# Tuning a nanobody against a cupin domain

The starting design is a 117-residue nanobody that rests all three of its binding loops, the CDRs, on a cupin domain-containing protein from Actinomycetota. Every structure and binding outcome here comes from a computed prediction, with nothing measured.

Target sequence: MADGLAWGDLTPELEGPGVGIRRMDAGGLAMCLIRLDAGLMTDPLFAGLPEDRCQCAHWGYIISGTMRVHGADGARDFEAGETYYWEPGHNLEAVTDAEYLEITKSGDYDGLMAHCKRLLGG

Starting nanobody: DVQLVESGGGVVQPGGSLRLSCVASGYTGPIYLSGWYRQAPGKEREKVAHIFMGGNTNYADSAKGRFTISRDESKNTVYLQMNSLRPEDTAAYYCRAAYLRRFIEYWGQGTLVTVSS

Modelled complex:
Amino acid sequence: MADGLAWGDLTPELEGPGVGIRRMDAGGLAMCLIRLDAGLMTDPLFAGLPEDRCQCAHWGYIISGTMRVHGADGARDFEAGETYYWEPGHNLEAVTDAEYLEITKSGDYDGLMAHCKRLLGG
Amino acid sequence: DVQLVESGGGVVQPGGSLRLSCVASGYTGPIYLSGWYRQAPGKEREKVAHIFMGGNTNYADSAKGRFTISRDESKNTVYLQMNSLRPEDTAAYYCRAAYLRRFIEYWGQGTLVTVSS
């Protein structure tokens, strides 16, 4: 039986001011819908990771808005309607209010989320 | 315990300007997000502007081009400079701070802004 997996049906992974991450896992992958308010930068949440950057590879699709990906070689923008691959070694910025689908290996994402939650005092 | 105290509200004519201030006291840990919200009578509270840790700002469409949020970390103070005020800007304005630790949020008690002829 196939289920509907809209925002309300997904399990909350991380929620806070200007950030919402909801997740389901399938086939060894974390499939996330992510909503970020314009101006949000991941840098405070990725502090303490190698190079203070996320080391997960991500695959996905921009549903709405514009995301800016900051890598070692500079920044690149991704707009609504674009698929993406984001290499390890990045920070993210919501240029506008943004919503996107993000797919990550489940184990890598668990590690990233555990780091963020430890930094938040969890 | 954190306290947020707003000031700078008042009565002003259309086209005028006001500068709101919000002073945070108590806990000194890093603030992840500071912001201004407003609530007109009979309406829901709405975002006016945010400033994130690191300095990026975010404005409601109704505020863009007229309002500027800024922060003075040495004074633990967040400002909202409001220019070209309109009667529709009449509301109670509330300061918000969300701390990085557990995203704990605090709100001020509000300052009234009235824009009328």

Numbering runs sequentially along each chain, without an antibody scheme. CDR1 and CDR3 meet around target P17, a loop proline. CDR2 lies along target A38 to M41, and CDR3 also reaches a helix at target L119 and L120. Each variant is made from, and compared with, the parent sequence, meaning the best design so far.

## Around the target's proline loop

The first variant combines Y32W and E105D. Y32, in CDR1, packs against target P17 and hydrogen-bonds to its backbone, while E105 touches the same proline from CDR3. The variant is predicted to bind more tightly and becomes the parent sequence. W32 keeps both interactions and adds target L40, P44 and L45, whereas D105 only grazes the proline. The larger ring probably helps by covering more nonpolar surface, though neither mutation is tested alone.

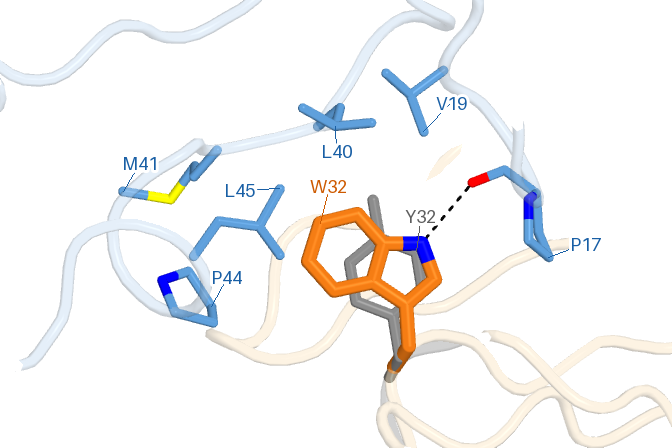
Y32W, with the old side chain in gray, the new one in orange and target residues, including P17, L40, P44 and L45, in blue. The close-ups each come from a single predicted structure, whose polar contacts are dashed; the text counts only contacts that most of the models share.

Next come N56D and D105G. N56, in CDR2, touches target G39 and M41 and hydrogen-bonds to the target's G39 backbone and E93; D105 makes little contact. Predicted binding is far weaker, with no reliable placement of the nanobody. Aspartate cannot donate hydrogen bonds as asparagine does and may repel target E93, while glycine could loosen CDR3.

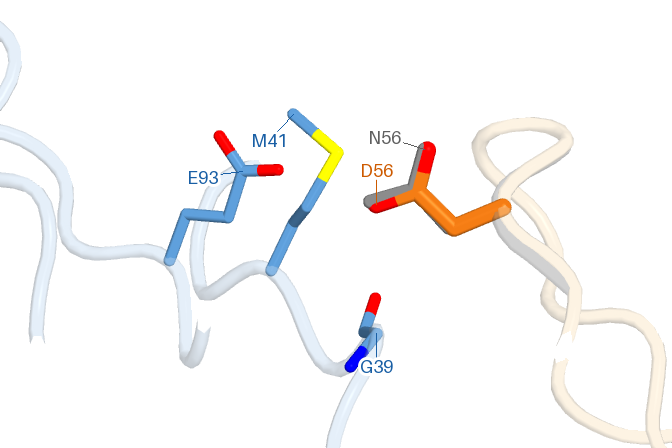
N56D overlaid on the parent's pose, beside target G39, M41 and E93.

N58H and R102G alter two hydrogen-bonding residues: N58 bonds to the backbone of target A38, and R102 pairs backbone to backbone with target L120. This variant is predicted to bind more tightly, and both mutations carry forward. H58 now rests against target A38, and G102 keeps the backbone bond, which needs no side chain. These contacts do not clearly explain the gain.

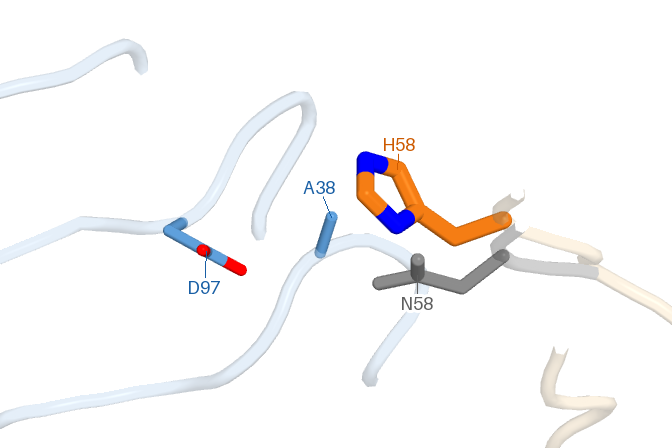
N58H with target A38 and D97.

## The aromatic contacts of CDR2 and CDR3

R96Y and F103S both fall in CDR3. R96 only brushes target P17, but F103 sits against target L14, G16, P17, V19 and L120. The pair is predicted to bind far more weakly, and no convincing complex emerges. Serine is probably too small and polar to cover that mostly nonpolar patch, although R96Y may share the blame.

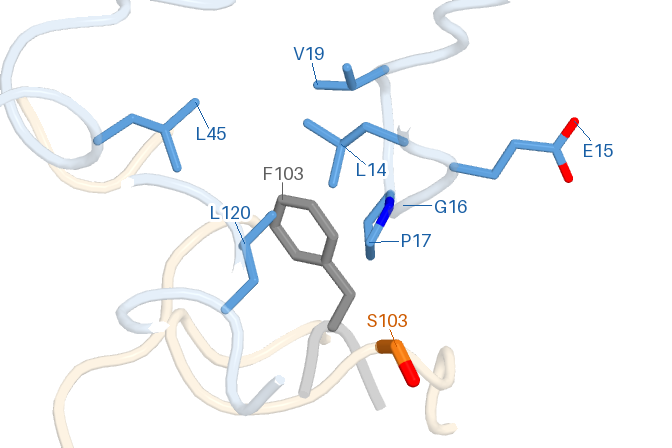
F103S among target L14, G16, P17, V19 and L120.

F52L replaces the CDR2 ring lying across target D37, A38, G39 and L40, while G102S adds a side chain at the backbone link to target L120. Modelled binding drops sharply, and the pose becomes uncertain. Leucine may fit this stretch less well than a flat ring, or serine may disturb the CDR3 turn.

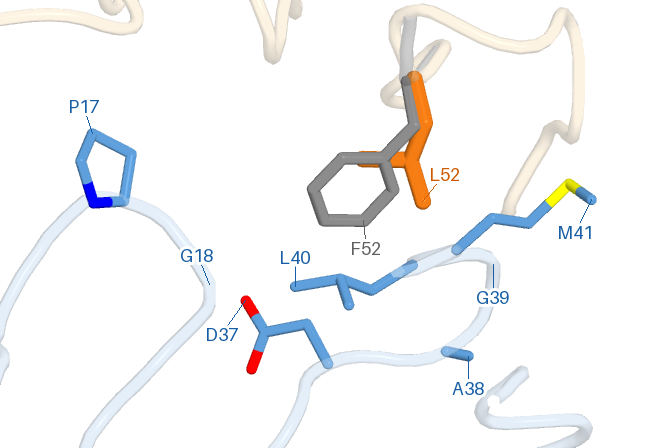
F52L on the parent's pose, along target D37 to M41.

F52K puts a charge on that same target stretch, and F103Y adds a hydroxyl to the ring between target P17 and L120. The result is predicted to bind much more weakly, with no trustworthy pose. Either mutation could bury a polar group without giving it a partner.

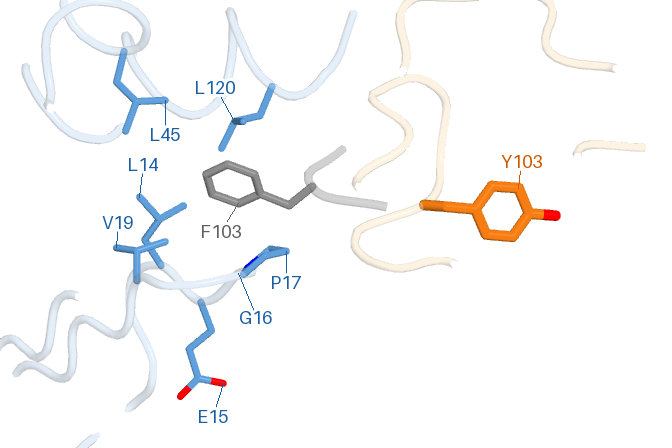
F103Y superimposed on the parent's pose, near target L14, P17, V19 and L120.

A98E and D105A return to target P17, which A98 packs against and D105 hardly reaches. Binding is predicted to be far weaker, and the new contacts cannot be read with confidence. A long, charged glutamate plausibly crowds a spot that suits alanine, though losing the aspartate could also matter.

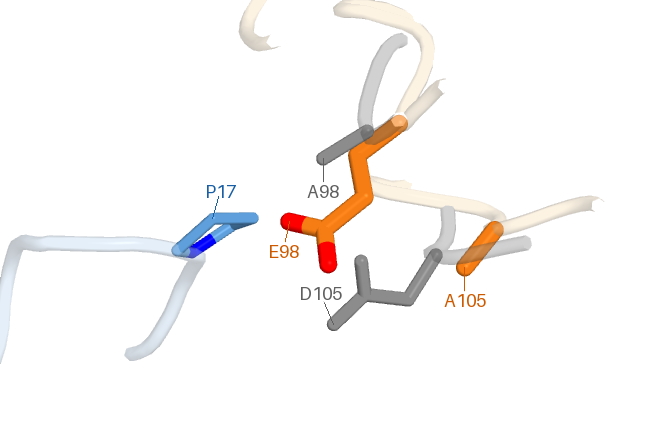
A98E and D105A around target P17.

Another variant pairs F52L with F103Y, again changing the rings that cover target D37 to L40 and the patch beside target P17. It too is predicted to bind far more weakly and lacks a dependable pose. Both mutations have now fared poorly with two different partners, which casts suspicion on each without isolating either.

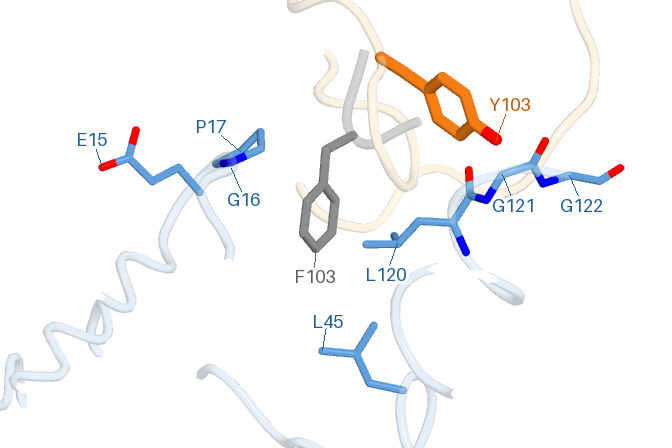
F103Y placed on the parent's pose, with target G16, P17, L45 and L120.

L100K and F103H change the leucine touching target L120 and the phenylalanine that shares this contact. Computed binding is much weaker, leaving the nanobody's position unresolved. Both replacements are more polar, so the likely cost is lost hydrophobic packing between CDR3 and the target helix.

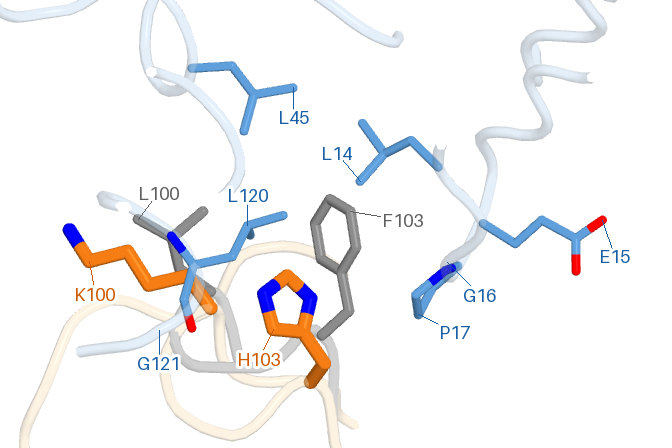
L100K and F103H overlaid on the parent's pose, near target P17, L45 and L120.

L100Y and F103L change the same two residues, which meet at target L120. This time predicted binding is about the same, and the parent sequence stays. L103 touches only target G16 and L120, but Y100 reaches target P44, L119 and L120 and hydrogen-bonds to that proline's backbone. Nanobody D105 also settles against target P17. Gains at one position may offset losses at the other, and leucine at least keeps position 103 nonpolar.

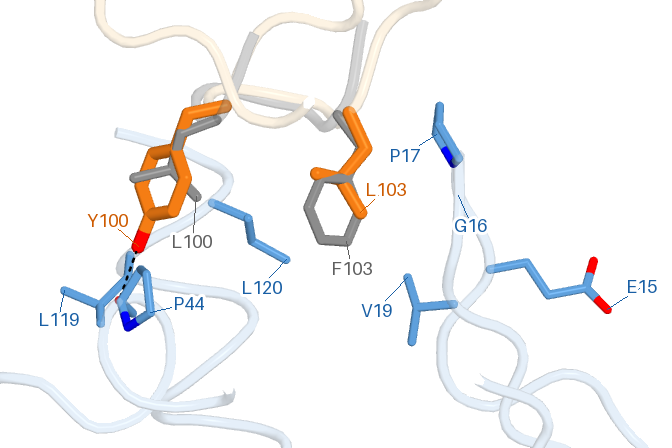
L100Y and F103L with target G16, P17, P44, L119 and L120.

## The target's helices and the neighbouring loops

M53V shortens a CDR2 residue resting on target P44, and R101Y replaces the arginine against the target's terminal G122. The variant is predicted to bind more tightly and becomes the new parent sequence. V53 nearly leaves target P44, nanobody L100 now packs there, and Y101 keeps the contact with target G122. The loops may fit more comfortably around that helical proline, but the credit belongs to the pair.

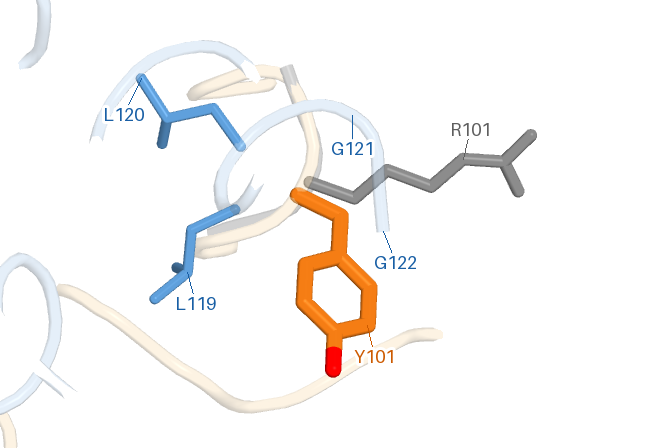
R101Y beside target L119 to G122.

H50S and L100Y follow. H50, in CDR2, hydrogen-bonds to the backbone of target A38, and L100 now spans target P44, L119 and L120. The prediction is for far weaker binding. S50 loses the hydrogen bond, and Y100 misses target P44. Despite some new packing elsewhere, W32 loses its packing on target P17 and N56 its bond to target E93. L100Y was tolerated earlier, which points toward H50S, although the surrounding sequence differs.

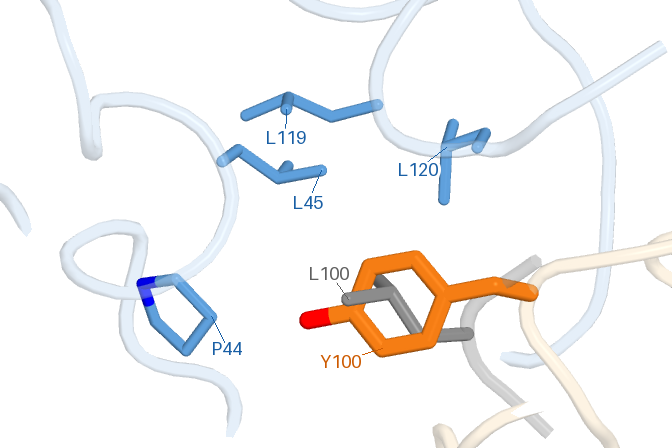
L100Y with target P44, L45, L119 and L120.

L33F and R96Y bring two rings toward target P17, which L33 contacts from CDR1 and R96 only skims. This variant is predicted to bind much more weakly. Both rings touch the proline, and nanobody K47 gains a salt bridge to target D37, but L100 loses target P44 and F103 loses target L14 and L45. The added bulk seems to displace more useful packing.

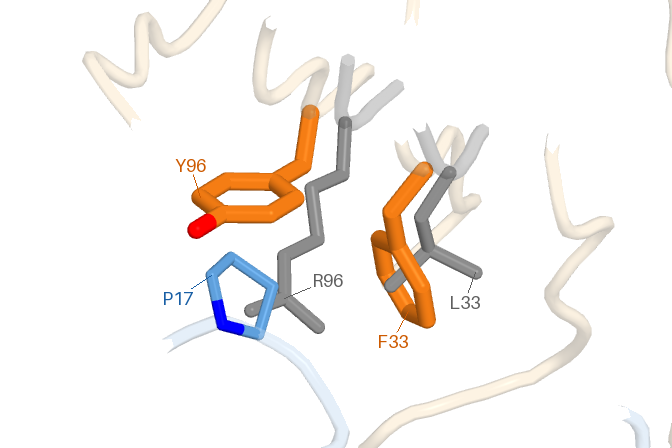
L33F and R96Y around target P17.

L33N makes that CDR1 contact with target P17 polar, while N56G removes the side chain bonded to target G39 and E93. Predicted binding falls steeply, with no credible bound arrangement. Giving up a nonpolar contact and the asparagine's hydrogen bonds together is a likely cause.

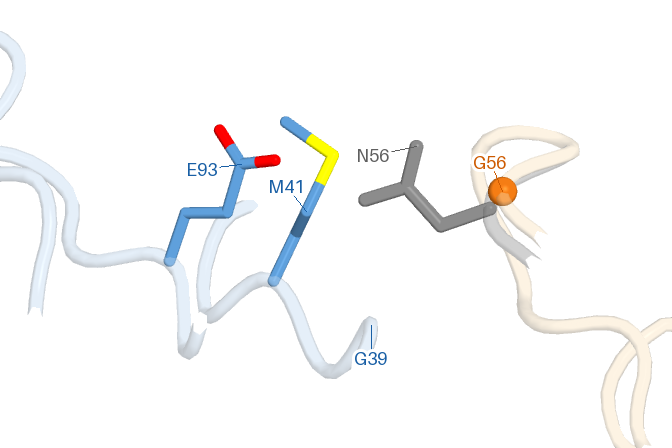
N56G on the parent's pose, beside target G39, M41 and E93.

## The target's strand and the CDR3 tip

H50L and F52G remove the histidine bonded to target A38 and the ring covering target D37 to L40. The variant is predicted to bind more weakly. Both new residues scarcely reach the strand, but W32 picks up target V19, L33 meets target L40, and nanobody K47 forms a salt bridge with target D97. This repacking may explain why the loss is milder than in the earlier F52 variants.

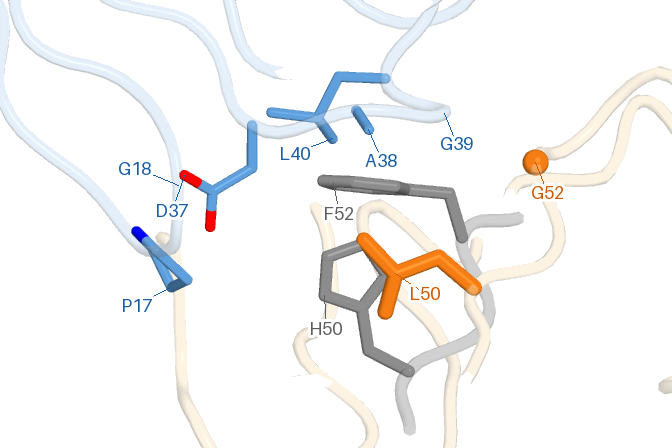
H50L and F52G facing target D37 to L40.

F52W enlarges the ring on that strand, and L100I reshapes the side chain touching target P44, L119 and L120. Modelled binding is far weaker. W52 keeps the strand contacts and hydrogen-bonds to the backbone of target A38, but H50 loses its own bond there. I100 retains only target L120, and W32 and L33 stop packing against target P17. A local gain apparently comes at the expense of the wider fit.

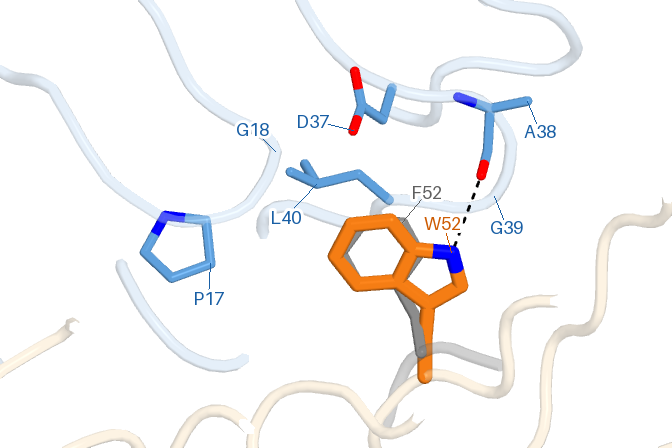
F52W beside target P17, G18 and D37 to L40.

F52Y adds a hydroxyl to the ring on the target strand, and L100P puts proline where leucine bridges the target's two helices. The pair is predicted to bind far more weakly, without a reliable pose. Proline could distort CDR3, and the hydroxyl may lack room.

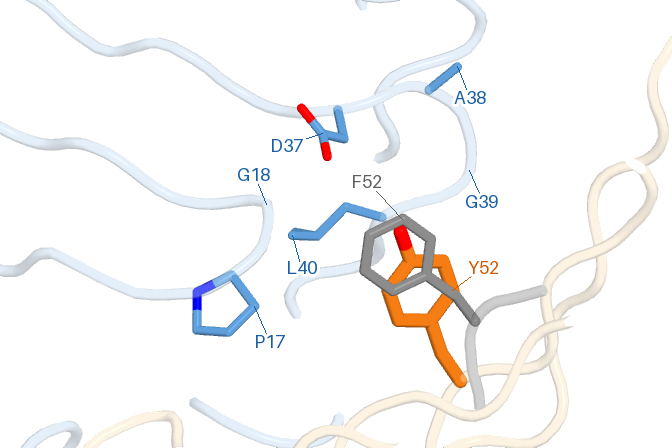
F52Y along target D37 to L40.

F52Y appears again at the strand, now with F103R, which replaces the ring against target L14, G16, P17, L45 and L120. Predicted binding again weakens greatly, and the docking is uncertain. A charge in that nonpolar patch is probably costly, though the tyrosine may contribute too.

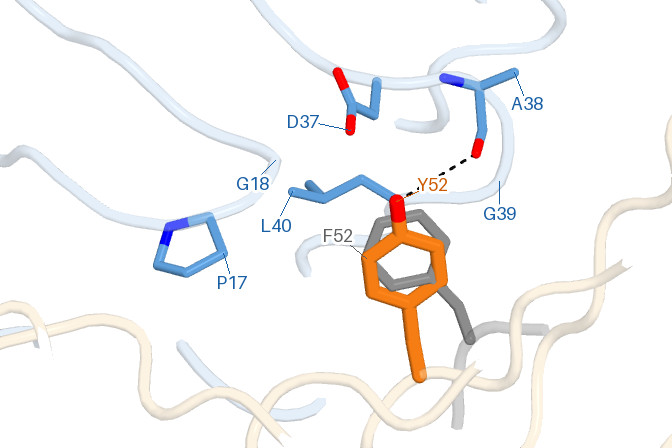
F52Y with target P17, G18, A38 and G39.

A98I enlarges the alanine against target P17, and Y101N shrinks the residue against target G122. This variant is predicted to bind much more weakly, with no well-defined complex. Together with A98E, it suggests that space at position 98 is limited, but neither mutation is tested alone.

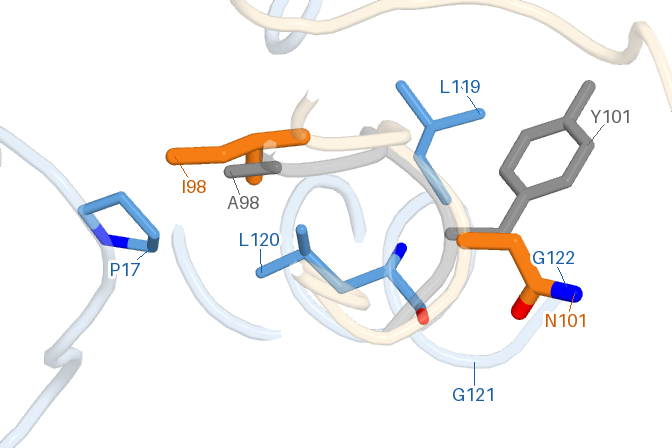
A98I and Y101N with target P17 and L119 to G122.

## The whole interface

The best design overall carries Y32W, M53V, N58H, R101Y, G102 in place of R102, and E105D. It is predicted to bind far more tightly than the starting nanobody, and its interface is modelled with confidence.

Final nanobody: DVQLVESGGGVVQPGGSLRLSCVASGYTGPIWLSGWYRQAPGKEREKVAHIFVGGNTHYADSAKGRFTISRDESKNTVYLQMNSLRPEDTAAYYCRAAYLYGFIDYWGQGTLVTVSS

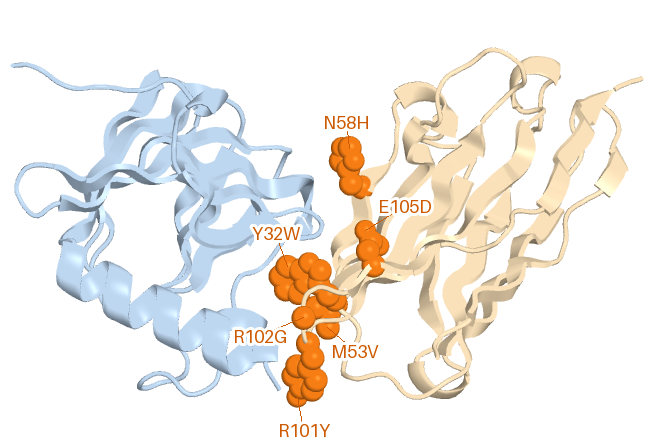
The final complex, with the target in pale blue, the nanobody in pale orange and side chains that differ from the start as orange spheres.

The predictions favor a binder that surrounds target P17 with closely fitted nonpolar side chains. A large aromatic at position 32 links that proline to target L40, P44 and L45, with a leucine at 33 and a small alanine at 98 alongside. Position 103 favors phenylalanine, with leucine tolerated in the company of L100Y. Nanobody L100 bridges the target's helices, Y101 covers its terminus, and G102 holds target L120 through the backbone alone.

Along the target strand, the predictions favor phenylalanine at 52, flanked by hydrogen-bonding side chains: H50 for target A38, and N56 for target G39 and E93. Nanobody H58 adds packing on target A38.

Because the mutations all come in pairs, these preferences are inferences. They argue against polar or charged residues at 103, extra bulk at 33 or 98, tyrosine at 96, replacing F52, and stripping the hydrogen-bond donors from 50 and 56.